Researcher: The target is a DUF6855 domain-containing protein.

Target sequence: MSGGTKDDPWQLTTAPGTSSYTMYRDDSVDPPLLVCQVGATKLTYLARAIDDLHAWLVEQGDWVPLGAADEQKAAADGAVEAWGRAEDNPVGGWYGTRKGYRGRFGMYLPPLLEQLGLAELTHDARNNKVRAA

Starting minibinder sequence: HVSPAQLRRARELLRRLKAVTAGPVDDAKFAEMKRLEVEFAELVEEVGPAADDEYYAIEGEFMNLFFDSEDAYQLRQQ

The predicted pose of the binder on its target:
Amino acid sequence: MSGGTKDDPWQLTTAPGTSSYTMYRDDSVDPPLLVCQVGATKLTYLARAIDDLHAWLVEQGDWVPLGAADEQKAAADGAVEAWGRAEDNPVGGWYGTRKGYRGRFGMYLPPLLEQLGLAELTHDARNNKVRAA
Amino acid sequence: HVSPAQLRRARELLRRLKAVTAGPVDDAKFAEMKRLEVEFAELVEEVGPAADDEYYAIEGEFMNLFFDSEDAYQLRQQ
């Protein structure tokens, strides 16, 4: 797949189409990271999240809600957001590298999976959902 | 670790964001929100990898409020 490097990052939009952001995979560090830039804000996730989320969506076998992006509240059970911080996921918790950004995993990972051909993502104004492709 | 000055700065930036977003966000308030985003991002870079739970809570609250407000503003522009 083309793109996904620092010099040629993936160009992405959130599911509702209201925000643009970039991501790239940084394999120069251990563990490898996904580096996400949204406006002036930089977010980083473990790069393994791409494959781990895809495998989990395959296991679900149906549409999964993305979940609310709320750092102050628990994410809805069964949502991508909840899984990205669940104690029983493959990394044992939050996929991001900073605690304070816990509420955005379900916002930024699914559009990447869609662009990589790994997932189908809805693009409604609200209440979007994703499934394995 | 976060210095006392950095923690005070984080609290002040959150207070300012809360004030700007307390009512409807018009174009002027949106521009101010974007300036606050830059200021907060600079603080995040300065702090670096932090282990202070109070700072992380402020950081998370700022990011939630900012992005929720930005998303709402952008949807109204459609």
């Amino acid at each position: 797949m083309s793109g996904g490097t620092k010099d040629d990052p993936w160009q992405l939009t959130t599911a509702p189409g209201t925000s643009s952001y970039t991501m790239y995979r940084d394999d120069s560090v251990d563990p490898p990271l996904l580096v996400c830039q949204v406006g002036a804000t930089k977010l980083t996730y473990l790069a393994r999240a791409i494959d781990d989320l895809h495998a989990w969506l395959v296991e679900q076998g149906d549409w999964v809600p993305l979940g609310a992006a709320d750092e102050q509240k628990a994410a809805a059970d069964g949502a991508v957001e909840a899984w990205g911080r669940a104690e029983d996921n493959p990394v044992g918790g939050w996929y991001g590298t900073r605690k304070g950004y816990r509420g955005r995993f379900g916002m930024y990972l699914p559009p990447l999976l869609e662009q990589l051909g790994l997932a189908e993502l809805t693009h409604d104004a609200r209440n979007n959902k994703v499934r394995a492709a | 670790h976060v210095s006392p000055a950095q923690l005070r700065r984080a609290r002040e930036l959150l207070r300012r964001l809360k004030a700007v977003t307390a009512g409807p966000v018009d174009d002027a308030k949106f521009a101010e929100m974007k300036r606050l985003e830059v200021e907060f991002a600079e603080l995040v870079e300065e702090v670096g990898p932090a282990a202070d739970d109070e700072y992380y809570a402020i950081e998370g609250e700022f990011m939630n409020l900012f992005f929720d407000s930005e998303d709402a503003y952008q949807l109204r522009q459609q």

Modeller: All structures and binding effects here are computed predictions, not experimental measurements.

Researcher: The first step changes the binder from M to F at position 63 and D to R at position 71. What happens?

Modeller: Predicted binding is greatly reduced. Both sit in helix 3. F63 keeps methionine's contact with target Y101 and adds target T41, but R71 loses the salt bridge D71 makes with target R104. Facing one arginine with another is a likely cost. The starting design remains the template, the design we build on.

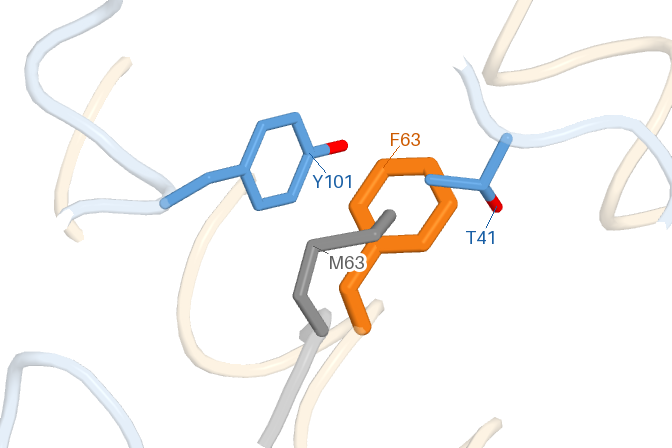
M to F at position 63 beside target T41 and Y101, with the old side chain gray, the new one orange and target residues blue. Throughout, dashed lines are the polar contacts of just the one model drawn; the discussion ignores those that don't recur across predictions.

Researcher: What about D to T at position 53 with Y to W at position 56?

Modeller: That comes out far behind in the prediction. In the template's helix 3, D53 forms a salt bridge with target K99 and Y56 rests against the same lysine. The variant has no reliable placement, so I can only infer that the lost charge or larger ring suits K99 poorly.

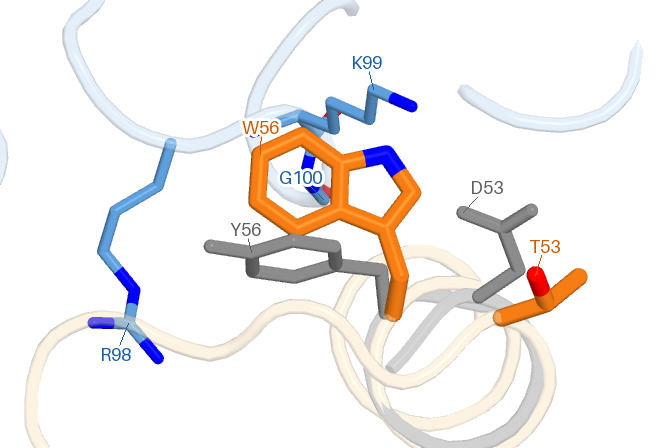
Y to W at position 56 and D to T at position 53, overlaid on the template's pose, with target R98, K99 and G100.

Researcher: And E to Y at position 37 with E to S at position 61?

Modeller: The pair is expected to hurt badly. E37, in helix 2, hydrogen bonds to the backbone of target A40 and T41 and to the T41 side chain, while binder E61 only grazes target Q72. The variant's position is uncertain, but tyrosine probably cannot reproduce the carboxylate's bonds.

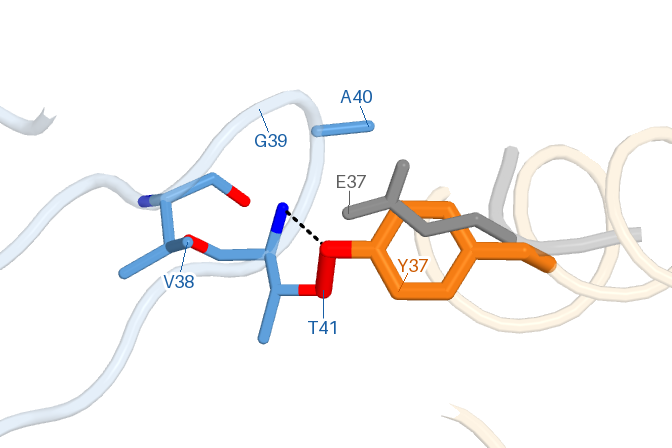
E to Y at position 37, with target V38, G39, A40 and T41.

Researcher: Next is G to H at position 48 and Y to G at position 55.

Modeller: Predicted binding is sharply reduced. Loop residue G48 hydrogen bonds through its backbone to target R98, which Y55 in helix 3 brushes. Neither replacement holds a steady contact, and the binder shifts. Its V44, E45 and Y56 gain contacts with target Y101, R98 and E71 respectively, but these apparently cannot offset the losses, which include the salt bridges from binder E59 to target R98 and binder D71 to target R104.

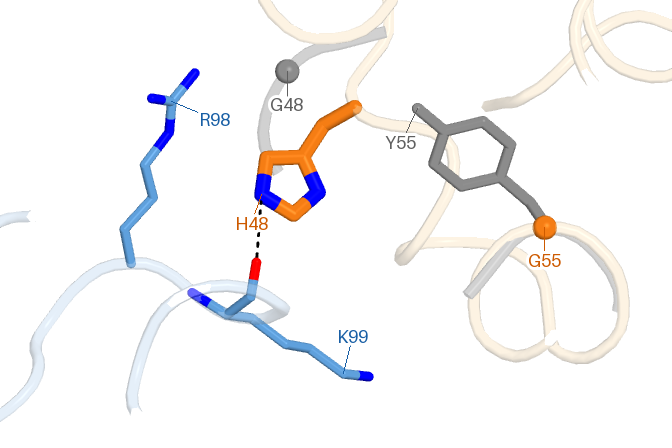
G to H at position 48 and Y to G at position 55 near target R98 and K99, with the old binder overlaid on the new pose.

Researcher: How does Y to F at position 55 fare with N to L at position 64?

Modeller: It falls well behind in the prediction. In helix 3, Y55 has little contact, whereas N64 hydrogen bonds to target D70 and the backbone of target E71. Leucine's side chain cannot make such bonds, which may be why no dependable arrangement emerges.

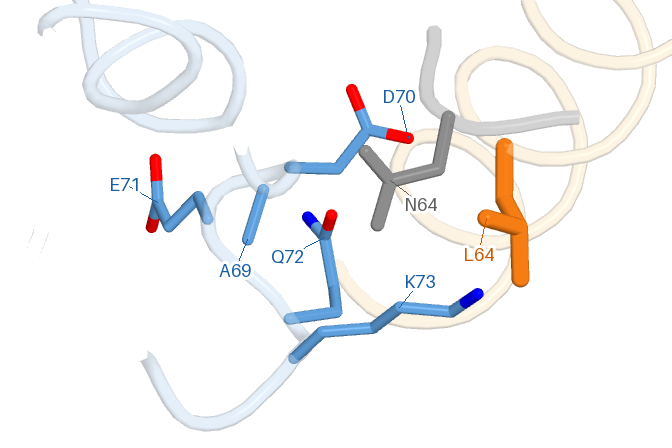
N to L at position 64, with target A69, D70, E71, Q72 and K73.

Researcher: What of E to T at position 37 and E to H at position 59?

Modeller: Predicted binding is much reduced. Binder E59, in helix 3, pairs with target R98 and lies against target Y101. The new contacts are unresolved, but a mostly neutral histidine would weaken that charge pairing, and threonine may be too short to reach target A40 and T41.

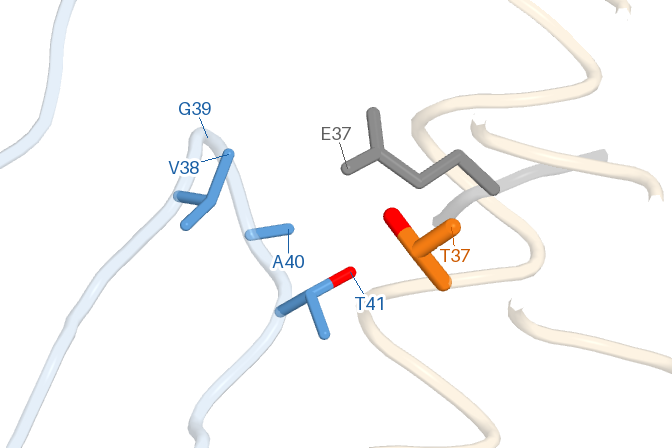
E to T at position 37, with target V38, G39, A40 and T41.

Researcher: Then V to M at position 44, plus M to T at position 63?

Modeller: These are expected to hurt considerably. V44 in helix 2 only skims target R98 and Y101, while binder M63 leans on Y101. A small, polar threonine may cover that ring poorly, or M44 may crowd the interface. The modelled complex is too uncertain to say.

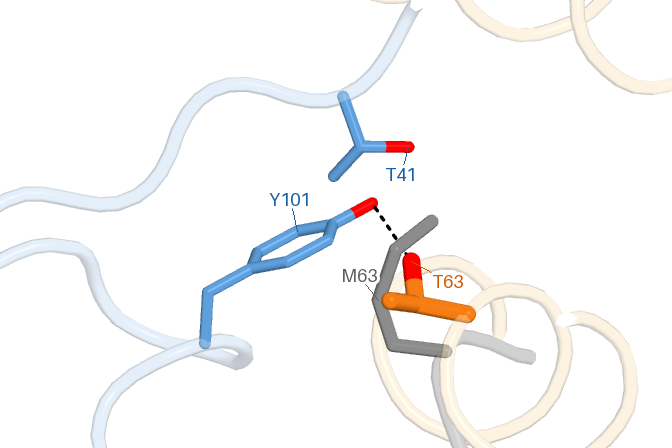
M to T at position 63, with target T41 and Y101.

Researcher: What follows from E to K at position 37 and D to N at position 68?

Modeller: A large reduction in predicted binding, with no clear docking position. Binder D68 makes only marginal contact with target R104. Lysine's side chain cannot accept hydrogen bonds from target A40 and T41 as E37 does, making it the likelier cause.

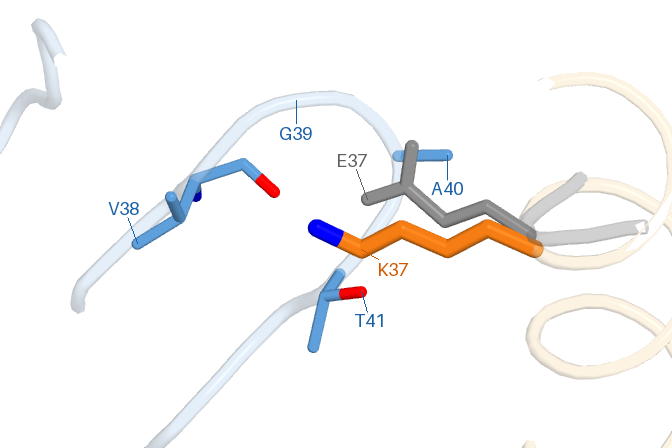
E to K at position 37, overlaid on the template's pose, with target V38, G39, A40 and T41.

Researcher: And E to L at position 45 with D to R at position 71?

Modeller: The prediction puts it far behind. E45 in helix 2 hardly meets target K42, but R71 again removes the acidic partner of target R104. Repulsion would fit both steps containing R71, although neither isolates it and this variant cannot be placed reliably.

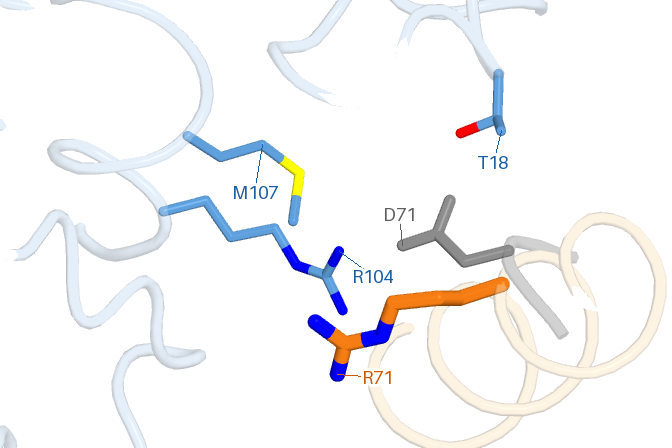
D to R at position 71, with target T18, R104 and M107.

Researcher: How about F to N at position 67 and Q to M at position 78?

Modeller: Predicted binding is strongly reduced. F67 in helix 3 nestles against target V38, T41 and R104, while the binder's terminal Q78 lightly touches target P16, G17 and T18. The new geometry is unclear, but asparagine would plausibly leave the ring's space underfilled.

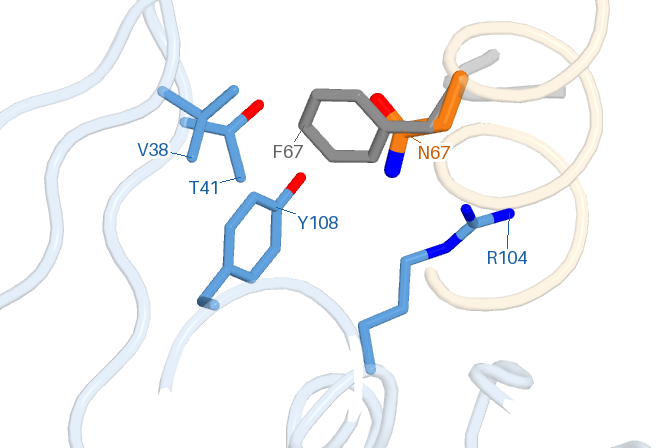
F to N at position 67, with target V38, T41, R104 and Y108.

Researcher: Next is M to L at position 63 with Q to N at position 74.

Modeller: Predicted binding is improved, and both changes enter the template. L63 rests on target Y101 as methionine does, while the shorter N74, also in helix 3, has less contact with target T18 than Q74. The contacts do not explain the gain, though the less flexible leucine might settle more readily against the ring.

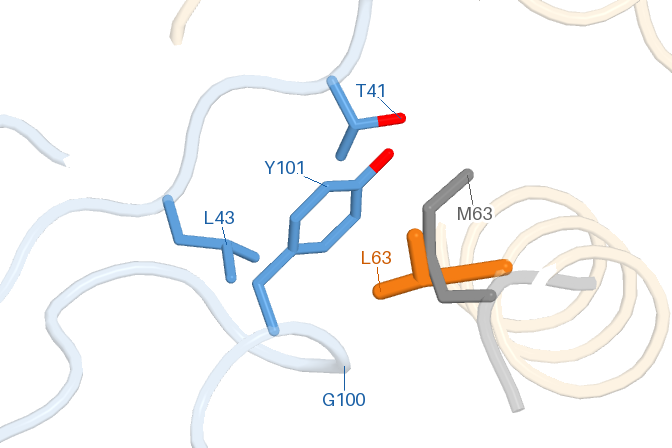
M to L at position 63, with target T41, L43, G100 and Y101.

Researcher: On that template, what do E to L at position 37 and P to N at position 49 do?

Modeller: They are expected to hurt severely, and the binder's placement becomes doubtful. Leucine lacks the oxygens with which E37 bonds to target A40 and T41. Binder P49 scarcely reaches target R98, but replacing it could also loosen its loop.

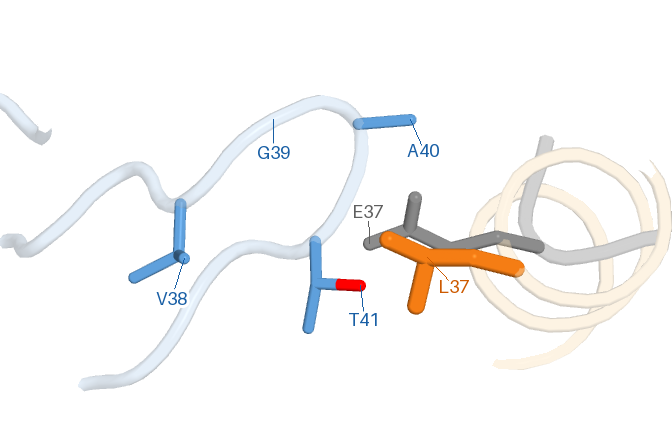
E to L at position 37, with target V38, G39, A40 and T41.

Researcher: And N to S at position 64 with F to E at position 67?

Modeller: This lands far behind in the prediction. In the current template, N64 simply rests against target D70, and F67 against target T41 and R104. No trustworthy contacts emerge for the variant. Glutamate might seem a partner for R104, but this spot may need the ring's broad nonpolar surface.

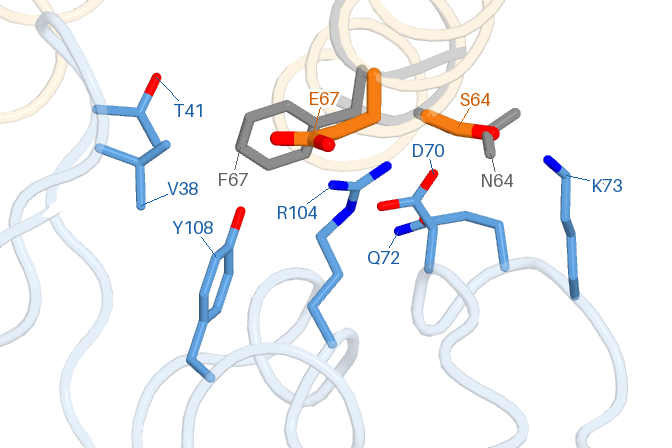
F to E at position 67 and N to S at position 64, overlaid on the template's pose, with target V38, T41, D70, Q72, K73, R104 and Y108.

Researcher: What about E to V at position 37 and E to F at position 59?

Modeller: Predicted binding is heavily reduced. Valine cannot supply E37's hydrogen bonds to target A40 and T41, nor phenylalanine E59's salt bridge to target R98. Either loss could explain why the complex has no well-defined arrangement.

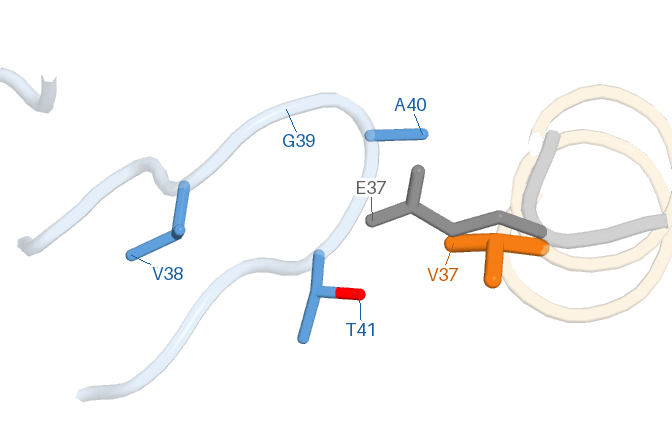
E to V at position 37, overlaid on the template's pose, with target V38, G39, A40 and T41.

Researcher: Then K to Y at position 34 with G to E at position 48?

Modeller: It comes out a long way behind in the prediction. In helix 2, K34 grazes target G39, and Y34 only grazes G39 and A40. Binder E48 loses glycine's backbone bond to target R98, while binder N64 gains contact with target K73. Histidine at 48 also loses that bond, so the loop may depend on glycine's flexibility.

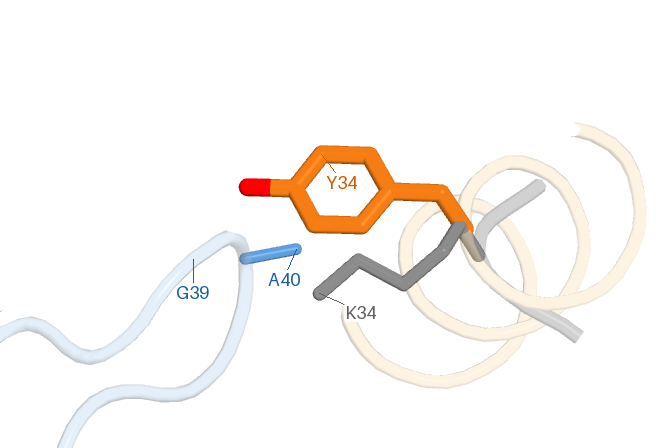
K to Y at position 34, with target G39 and A40.

Researcher: How does E to Q at position 37 fare with Y to M at position 56?

Modeller: The combination is expected to hurt greatly. Q37 keeps the contact with target A40 and the hydrogen bond to the target's T41 side chain, but bonds to the backbone at target V38 instead of A40 and T41. Binder M56 lies against target K99, as tyrosine does. These contacts do not explain so large a drop.

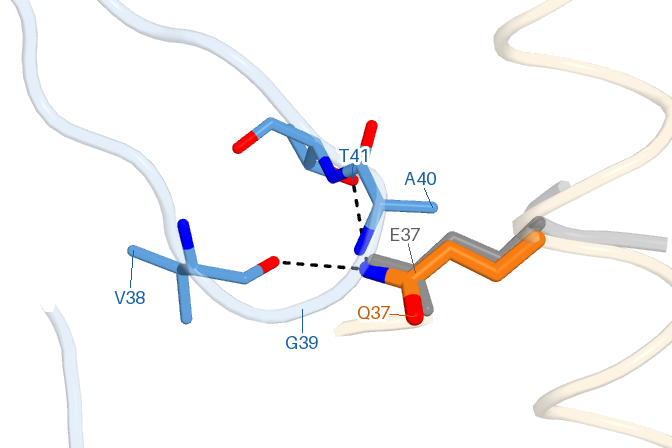
E to Q at position 37, with target V38, G39, A40 and T41.

Researcher: And E to Q at position 37 with N to S at position 64?

Modeller: That comes out ahead in the prediction, and both changes join the template. Q37 hydrogen bonds to target T41 and the backbone of target V38, and lies along target G39 and A40. Unlike a carboxylate, its amide can both donate and accept. Where N64 only rests on target D70, S64 hydrogen bonds to target D70 and K73 and touches target Q72. Neither change is isolated, but the result suggests that M56 and E67 are the liabilities in their earlier pairings.

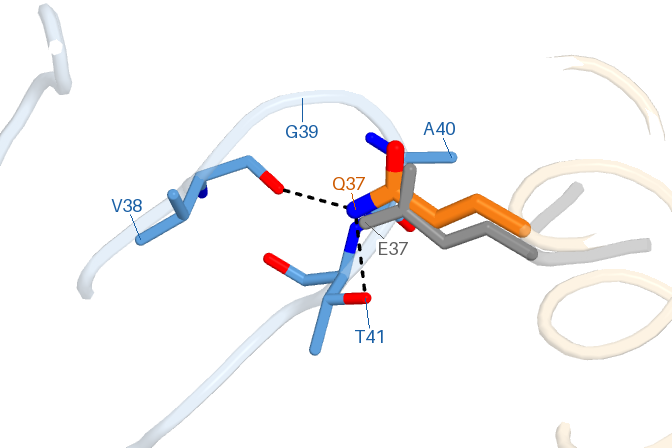
E to Q at position 37, with target V38, G39, A40 and T41.

Researcher: Which design is best overall?

Modeller: This last template, whose predicted binding is greatly improved over the start, with a confidently modelled interface. It carries E to Q at position 37, M to L at position 63, N to S at position 64 and Q to N at position 74.

Final sequence: HVSPAQLRRARELLRRLKAVTAGPVDDAKFAEMKRLQVEFAELVEEVGPAADDEYYAIEGEFLSLFFDSEDAYNLRQQ

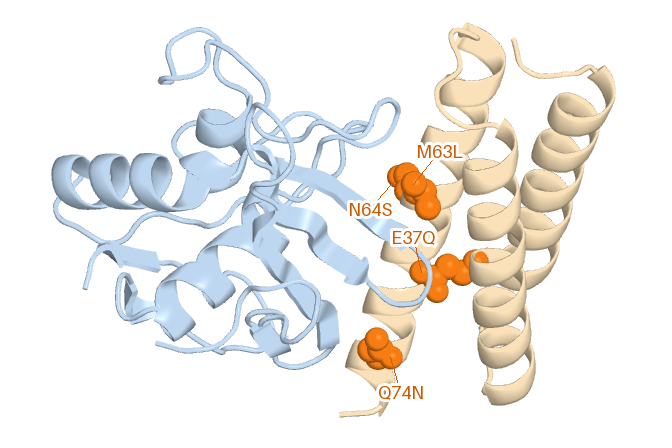
The whole final complex, with the target pale blue, the binder pale orange and side chains that differ from the start as orange spheres.

Researcher: What does this target want from a binder?

Modeller: The predictions favor a nonpolar center on helix 3, with L63 against target T41 and Y101, and an aromatic F67 against target V38, T41, Y101 and R104. Around it, acids meet the target's basic residues: binder E59 with R98, D71 with R104, and D68 with K73, although D68 also sits near the like-charged target D70. Binder Y56 lays a ring against target K99.

They also favor neutral hydrogen-bonding groups: glutamine at 37 for target V38 and T41, and serine at 64 for target D70 and K73. The binder's small V38 and A41 cover target A40, and its N74 and Q78 bond to the target backbone at T18 and P16 respectively.

The predictions argue against nonpolar, aromatic, short or positive side chains at binder position 37, polar ones at 67, arginine at 71, and replacing G48, Y56 or E59. Because every step pairs two changes, these preferences are inferences, best supported where several variants agree.